Side-chain swaps in a minibinder for release factor glutamine methyltransferase

The target is release factor glutamine methyltransferase from Alphaproteobacteria, possibly a single domain of it.

Target sequence: MRLGDLYQSIRARLRDAGLETPDLDARLLIAHATGCAPDDTLLKPDAPVTPSARLDEWIARRIAREPVSKIIGRRGFYGLEFEVTPDVLDPRPDTEALIDAAREAMPPDARILDLCTGSGCIALTLLTLFPGARATATDISAAALDVAKRNAARLNLQNRATFVQASWLDRIDGVFDCIACNPPYIPAADIAGLDDGVRFHDPLLALDGGADGLDPYRIVFPQIRARLAPDARAYFECGAGQAGDVARLGAQAGLRVIETVRDLDGRERVVVLA

Starting binder sequence: MLRERVRKYREELRIATREDLEAMRFILRRLRYRLLPKGEEYRRIFEEVKEEFQRKLEEIRRQ

Predicted structure:
Amino acid sequence: MRLGDLYQSIRARLRDAGLETPDLDARLLIAHATGCAPDDTLLKPDAPVTPSARLDEWIARRIAREPVSKIIGRRGFYGLEFEVTPDVLDPRPDTEALIDAAREAMPPDARILDLCTGSGCIALTLLTLFPGARATATDISAAALDVAKRNAARLNLQNRATFVQASWLDRIDGVFDCIACNPPYIPAADIAGLDDGVRFHDPLLALDGGADGLDPYRIVFPQIRARLAPDARAYFECGAGQAGDVARLGAQAGLRVIETVRDLDGRERVVVLA
Amino acid sequence: MLRERVRKYREELRIATREDLEAMRFILRRLRYRLLPKGEEYRRIFEEVKEEFQRKLEEIRRQ
Repeated sequence: MRLGDLYQSIRARLRDAGLETPDLDARLLIAHATGCAPDDTLLKPDAPVTPSARLDEWIARRIAREPVSKIIGRRGFYGLEFEVTPDVLDPRPDTEALIDAAREAMPPDARILDLCTGSGCIALTLLTLFPGARATATDISAAALDVAKRNAARLNLQNRATFVQASWLDRIDGVFDCIACNPPYIPAADIAGLDDGVRFHDPLLALDGGADGLDPYRIVFPQIRARLAPDARAYFECGAGQAGDVARLGAQAGLRVIETVRDLDGRERVVVLA
Repeated sequence: MLRERVRKYREELRIATREDLEAMRFILRRLRYRLLPKGEEYRRIFEEVKEEFQRKLEEIRRQ
């Protein structure tokens, strides 16, 4: 049968079940069950495909409201695949803006520090883009670091990545050419209003940024200026409406605000500091 | 081949509706990964396609 016909059939079933993104869900489930590229479900509708019992089982799980990332155990990020579990925040599309910003300024042999690494998606993506680079990736959660280590091994990056269980910079020595961080930045009172997939499948520690969502920046910004090599930059993801406050906190800590970078939707997402 | 993928993406983007946006965003992110390593010409192509997606997004948001 044709890939486009399979896609339309499955999208209709998911839509009829009342799912919010039946088109994307169908493409991801088909791609992972059949081994085709997800973009081929749109770009190559005439490609031959064989339906499978595994695909039927996965569709049933999705109709029962299991998230696609849990069904397939992986999340796409910047063209790579990362293992995800309940112990880590799924890599978000918005975080790719940080990768875009860092790759424009990073030296080819950069020493990278990735704070709150979670699945390792930031550090490991940068290592893939820069074969001469090395990364130190930190998280307070040992369980998150286990996921990040497995992702490093899957990508054959374990020889260039060091994983350290740490509270911010407390066990980290030296200076870095790139400091990257996607910290928890959701105001505590707003967590109850998050989508059920996020609320129930992502760890609370990775979401909670304190009363106003800004606590991580207050803690970390005073620590990073001494860790920036000459001409180095720090890249911090932030949430909707926070970029001005995050930039202010950086300036108050003695950092120079270089720019704010927008995601693909045009929303302010990353504050770049030096 | 990458130019063919870009051409097909632009065709689908032109007729995309609100229901299609998440898939179009996802595929744009994959095109970025494929295009940016190929040099300056392909970086410009990606920036053009990104701007087209952003205009489509704004058009749909205004409805």

All structures and binding outcomes described here were predicted by a model, and none was measured.

The first round made the swaps E12N and E22D. In the binder's first helix, E12 lay against the target's L42, and in its second, E22 lay against the target's T21 and L24. Predicted binding was essentially unchanged. Both shorter side chains kept the same partners, suggesting that neither contact needed the extra length. The starting design remained the baseline, the best design so far.

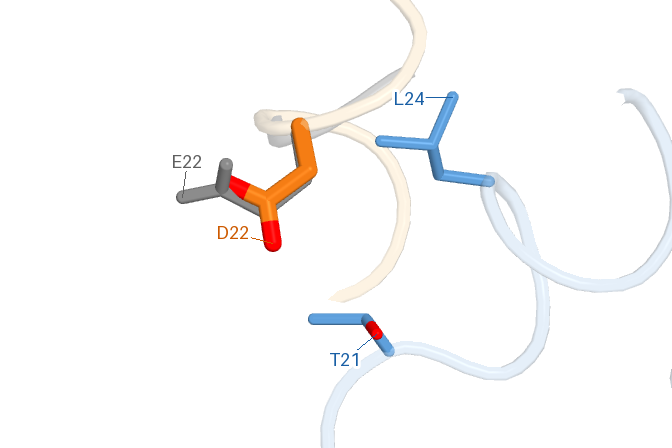
E22D beside the target's T21 and L24, with the old side chain in gray, the new one in orange and target residues in blue. In every panel, a dashed line is a polar contact in that particular model; the description keeps to bonds found in a majority of the models.

Round two tried R30Q in the second helix, where arginine touched the target's P38 and formed a salt bridge with its D39. The variant was superior by the score and became the baseline. Glutamine gave up the bridge but still rested on both residues, while binder Y33 gained hydrogen bonds to the target's E96 and Y78 backbone. A smaller, neutral side chain may have let the helix settle more favorably.

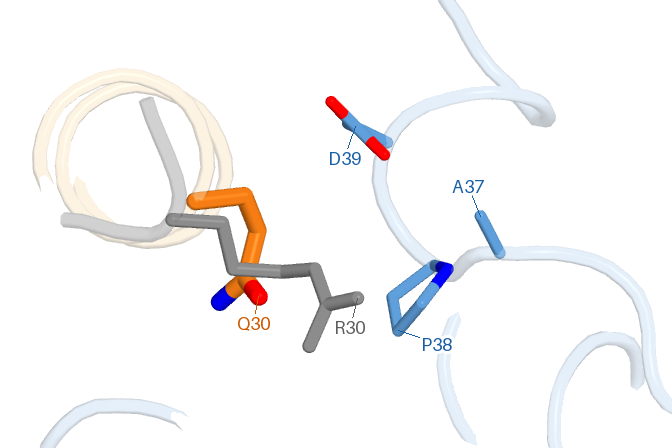
R30Q with the target's A37, P38 and D39.

Round three combined Y9D, E19F and F46I, one in each helix. Y9 had grazed the target's L42 and L43, E19 had formed a salt bridge with its R15, and F46 had grazed its L264. Predicted binding was sharply reduced, and the swaps were dropped. The model could not place the binder reliably. The lost charge pair could have mattered, as could removing aromatic rings that supported the binder's own fold.

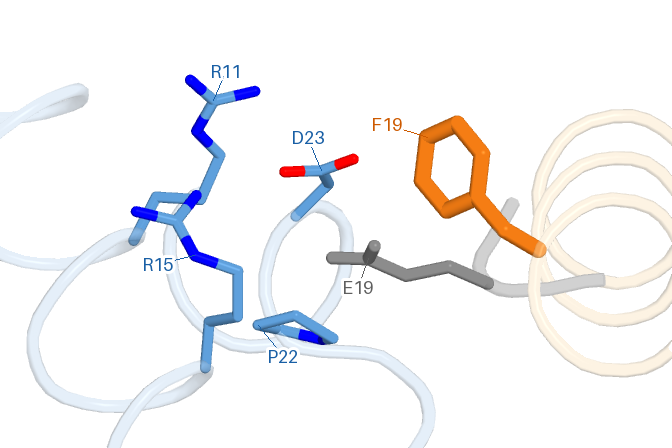
E19F with the target's R11, R15, P22 and D23.

Next came K8A, R29S and Q30E. K8 had touched the target's L43, R29 had lain against its P93 and L264 while pairing with E96, and Q30 had rested on its P38 and D39. This design was less likely to bind, by the model, and was set aside. A8 shifted to the target's L42, and S29 hydrogen-bonded to E96 but lost the nonpolar contacts. E30 put a negative charge beside the target's D39, so repulsion and lost packing were both plausible causes.

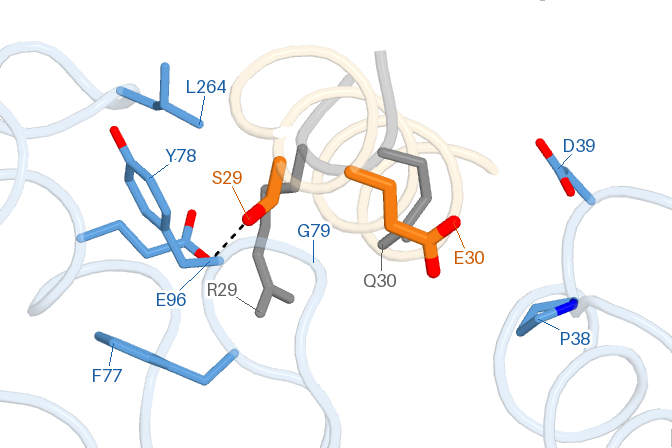
R29S and Q30E with the target's P38, D39, F77, Y78, G79, E96 and L264.

Round five paired F26V with Q30N in the second helix. F26 had sat on a nonpolar patch formed by the target's L24, L28 and P38, with Q30 alongside on P38 and D39. The result was far inferior by the score and was discarded. No dependable binding arrangement emerged. Valine probably could not cover the patch as a phenyl ring did, though the shorter residue 30 may have contributed.

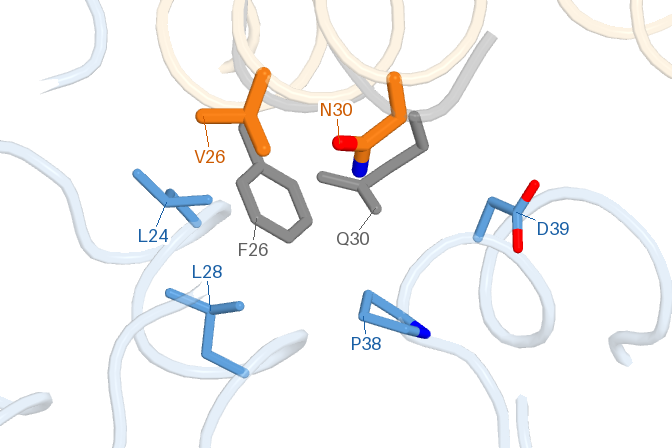
F26V and Q30N with the target's L24, L28, P38 and D39.

In round six, E19D shortened the partner of the target's R15, and F26S replaced the ring on that same nonpolar patch. Predicted binding fell steeply, so the baseline stood. Again the binder's position was uncertain. Small, polar serine is a poor match for leucine and proline, and the two rounds together pointed toward F26 as an anchor, although neither changed it alone.

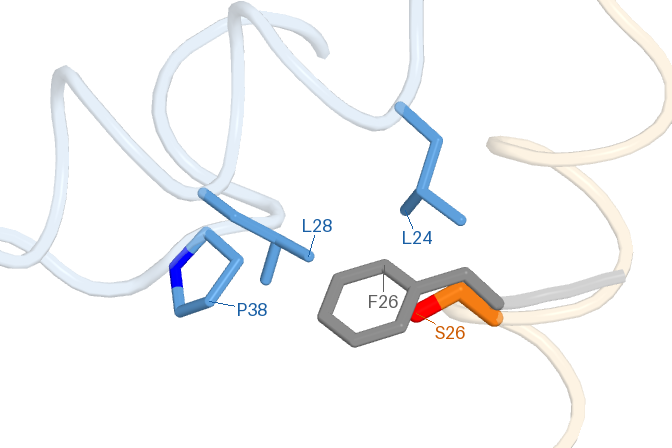
F26S with the target's L24, L28 and P38.

Round seven tested F53W in the third helix, where phenylalanine only brushed the target's L264 and D265. By the model, the variant was less likely to bind, and it was not kept. It had no reliable placement on the target, leaving no contacts to explain the decline.

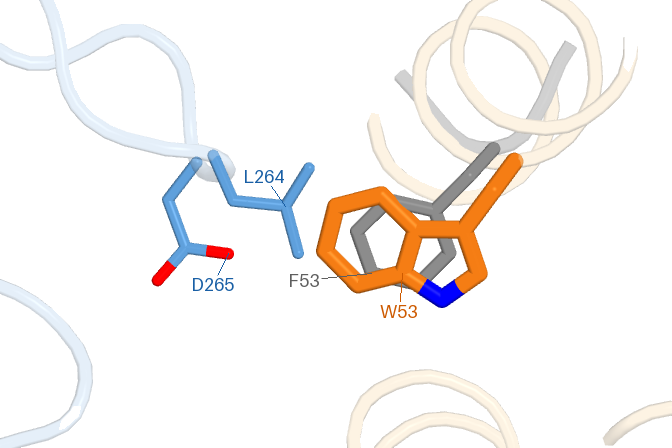
F53W with the target's L264 and D265.

Round eight combined F53W with R5T. In the first helix, R5 had touched the target's L43 and bridged to its D39 and D40, but also sat near its positive K44. Predicted binding was improved, and both swaps entered the baseline. T5 kept the L43 contact, and W53 hydrogen-bonded to the target's D265, which a phenyl ring cannot do, while binder R61 lost its bridge to that residue. Adding R5T had thus reversed the outcome of F53W alone, perhaps by relieving repulsion from K44. R5T was never tested by itself.

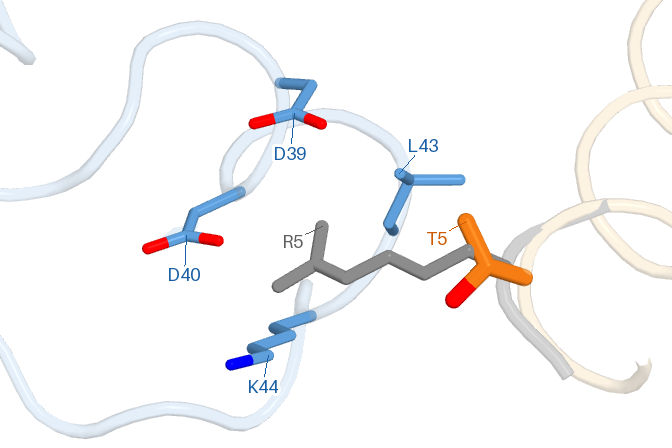
R5T with the target's D39, D40, L43 and K44.

Round nine changed neighbors in the second helix with R32Y and Y33K. R32 had formed salt bridges with the target's E96 and D100. Y33 had lain across its Y78, G79 and E96, hydrogen-bonding to E96 and the Y78 backbone. The model rated binding much less likely, and neither swap was retained. It found no convincing way to seat the binder, plausibly because this acidic region lost both a well-placed positive charge and a ring.

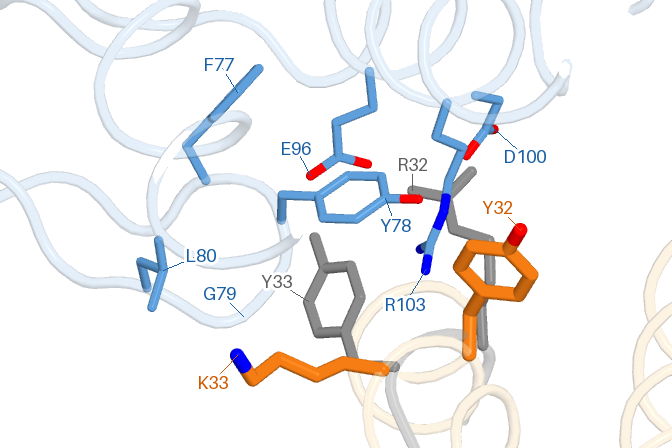
R32Y and Y33K with the target's F77, Y78, G79, L80, E96, D100 and R103.

Round ten brought D20E and R32K. D20 had paired with the target's R11 while sitting near its negative D23, and R32 had bridged to its E96 and D100. By the score, this design was superior, and it became the baseline. E20 had the same charged neighbors as before, while K32 kept both bridges and leaned on the target's Y78. Preserving the charges while adjusting their reach may have refined the fit, but the credit could not be divided.

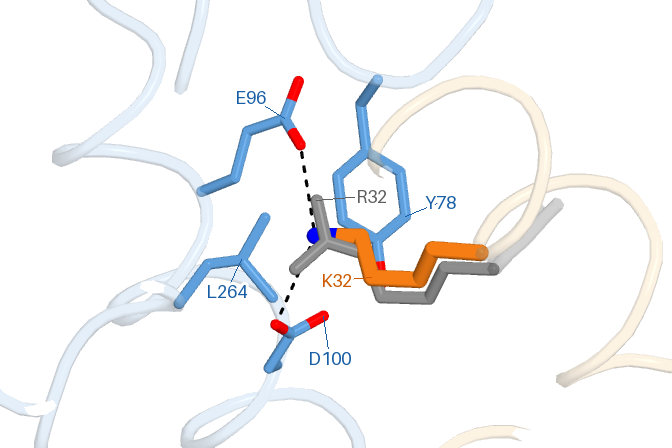
R32K with the target's Y78, E96, D100 and L264.

Round eleven introduced T17E, E22D and R34K. T17, in a binder loop, had no lasting target contact, E22 now touched only the target's T21, and R34 bridged to its D39. The model judged this design more likely to bind, so all three were carried forward. E17 stayed clear of the target, D22 touched both T21 and L24, and K34 kept the bridge. These small differences did not clearly explain the gain, especially as E22D had appeared in round one without benefit.

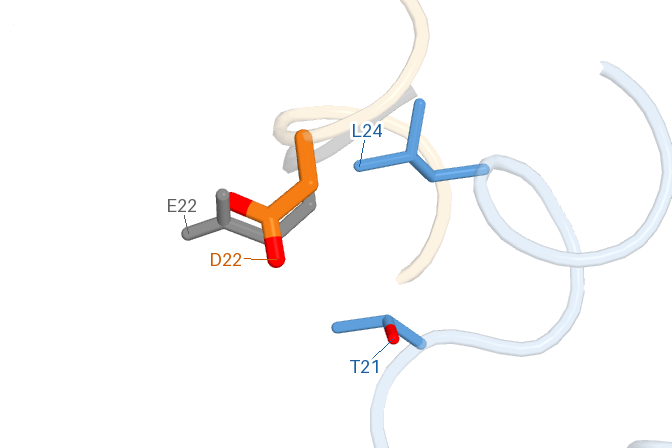
E22D with the target's T21 and L24.

Round twelve tried E20A, L36F and L57M. E20 now lay against the target's D23, L36 skimmed its Y78 and D100, and L57, in the third helix, rested on its D265. Predicted binding was greatly reduced, and the baseline held. F36 reached D100, but A20 lost contact and M57 only grazed the target. Binder T5 and K8 also left the target's L43, suggesting a wider shift that could not be pinned on one swap.

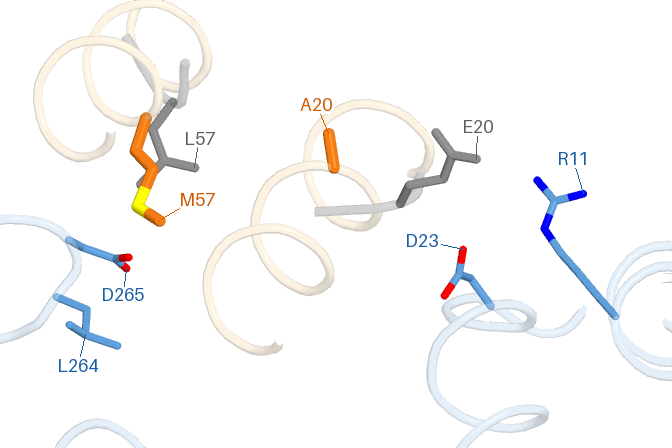
E20A and L57M with the target's R11, D23, L264 and D265.

R29Q and R61E followed in round thirteen. R29 had touched the target's P93 and paired with its E96, while R61, near the binder's end, had only fleeting contact with the target's D265 and R267. The design was about level by the score and was not adopted. Q29 kept P93 and hydrogen-bonded to E96, and E61 formed a salt bridge with R267. That new charge pair brought no net gain, perhaps because exposed bridges compete with water.

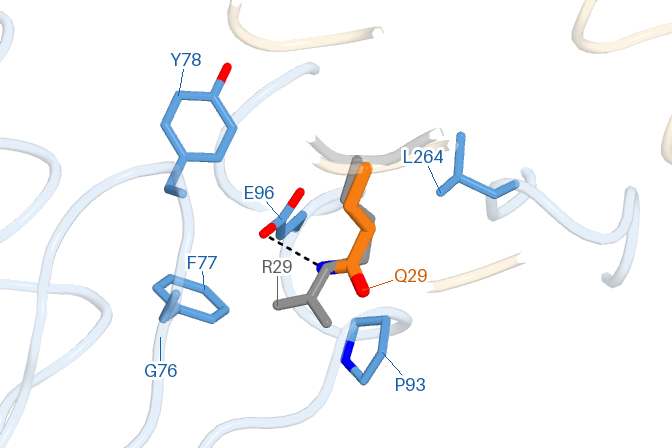
R29Q with the target's G76, F77, Y78, P93, E96 and L264.

Round fourteen paired R29Q, at the same P93 and E96 site, with I15R, at a first-helix position lacking steady target contact. Predicted binding again hardly moved, and the baseline stayed. R15 of the binder remained off the interface, and Q29 repeated its contacts. Position 29 apparently did not need a charge if a long polar side chain could reach both partners.

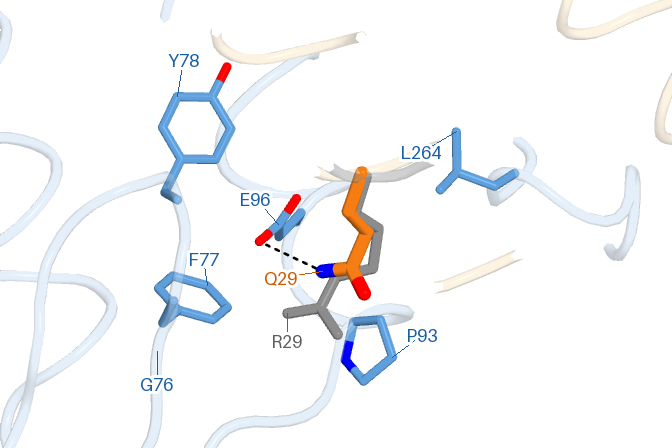
R29Q beside the target's G76, F77, Y78, P93, E96 and L264.

Round fifteen made F26Y and F46V. F26 had covered the target's L24, L28 and P38, and F46 by now rested on its L264. The variant proved far inferior by the score and was dropped. Y26 kept the same partners, but V46 lost touch with the target. A hydroxyl on a nonpolar patch may have been costly, or the small valine may have weakened both the L264 contact and the binder's core.

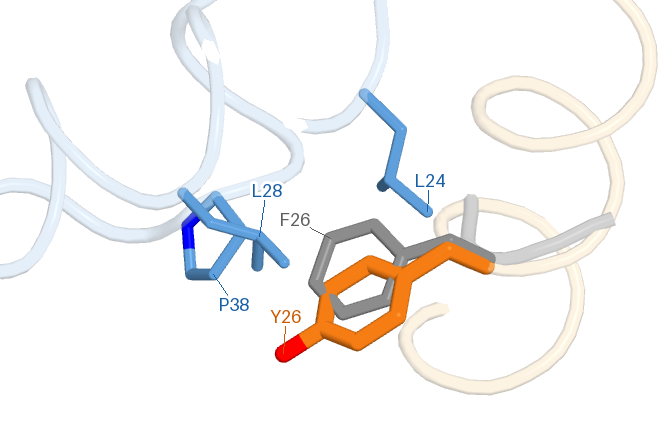
F26Y with the target's L24, L28 and P38.

Round sixteen tested E19R and R29I. E19 now only skirted the target's R15 and D23, while R29 held its P93 and E96. Binding became less likely, by the model, and the swaps were left behind. R19 brought a positive charge near the target's R11 and R15. I29 lay against the target's P93 and L264 but offered E96 no polar partner. Either mismatch could have accounted for the decline.

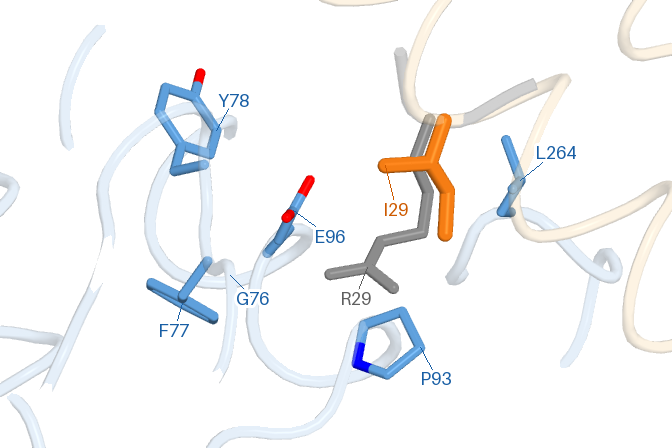
R29I with the target's G76, F77, Y78, P93, E96 and L264.

Round seventeen combined R29N, Y33F and Q54I. R29 had paired with the target's E96, Y33 had hydrogen-bonded to E96 and the Y78 backbone, and Q54 had hydrogen-bonded to the target's L264 backbone. Predicted binding was much reduced, leaving the baseline in place. F33 still lay on Y78 and G79 but lost its hydrogen bonds, while N29 and I54 scarcely reached the target. Removing these polar links together was the likely cause.

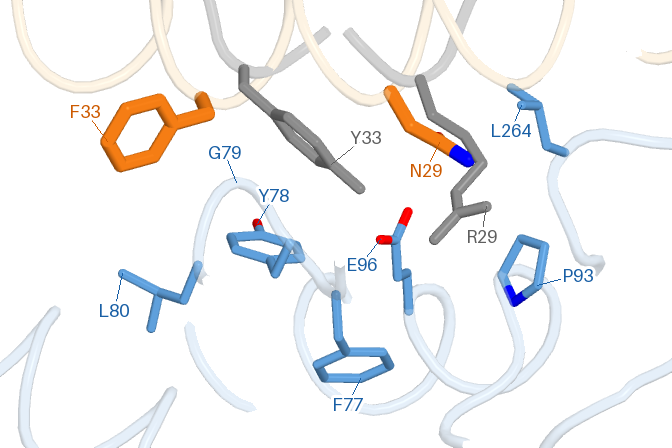
Y33F and R29N with the target's F77, Y78, G79, L80, P93, E96 and L264.

Round eighteen tested Y33K alone, replacing the tyrosine that spanned the target's Y78, G79 and E96. By the score it was far inferior, and it was discarded. Lysine kept the backbone hydrogen bond and the contacts with Y78 and G79 but, despite its positive charge, lost E96. This suggested that the rigid ring and its hydroxyl mattered more here than an opposite charge.

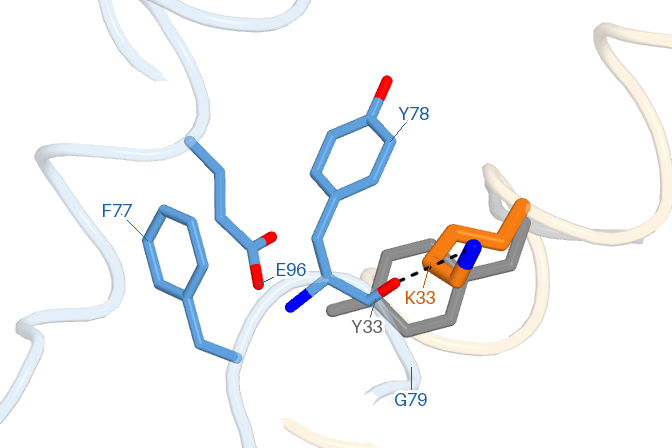
Y33K with the target's F77, Y78, G79 and E96.

The best design overall came from round eleven and carried R5T, T17E, D20E, E22D, R30Q, R32K, R34K and F53W. Its interface was modelled with confidence, and it was far superior to the start by the score.

Final binder sequence: MLRETVRKYREELRIAEREELDAMRFILRQLKYKLLPKGEEYRRIFEEVKEEWQRKLEEIRRQ

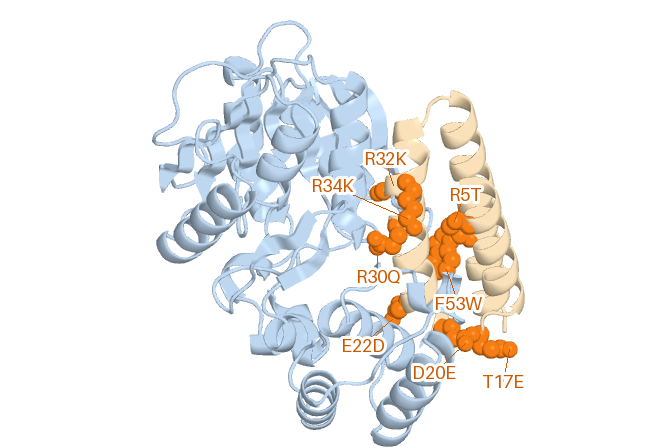
The final complex, with the target in pale blue, the binder in pale orange and side chains that differ from the start as orange spheres.

The predictions favor a binder whose second helix carries most of the interface. They most clearly favor tyrosine at 33, against the target's Y78, G79 and E96. They also point to phenylalanine at 26 on the target's L24, L28 and P38, though it was only changed in combination. Binder position 29 suits a long polar residue, arginine or glutamine, and position 30 suits neutral glutamine. Positive residues at 32 and 34 meet the target's E96 and D100, and its D39, respectively. In the third helix, F46, W53, Q54 and L57 hold the target's L264 and D265 loop, with W53 favored only in the company of T5.

The predictions argue against shrinking the binder's aromatic residues, removing its hydrogen bonds to E96 and the target backbone, or placing like charges beside the target's D39, R11 and R15, although most of that evidence came from combined swaps. They do not favor salt bridges for their own sake, since one was given up with a predicted gain and another was added with none.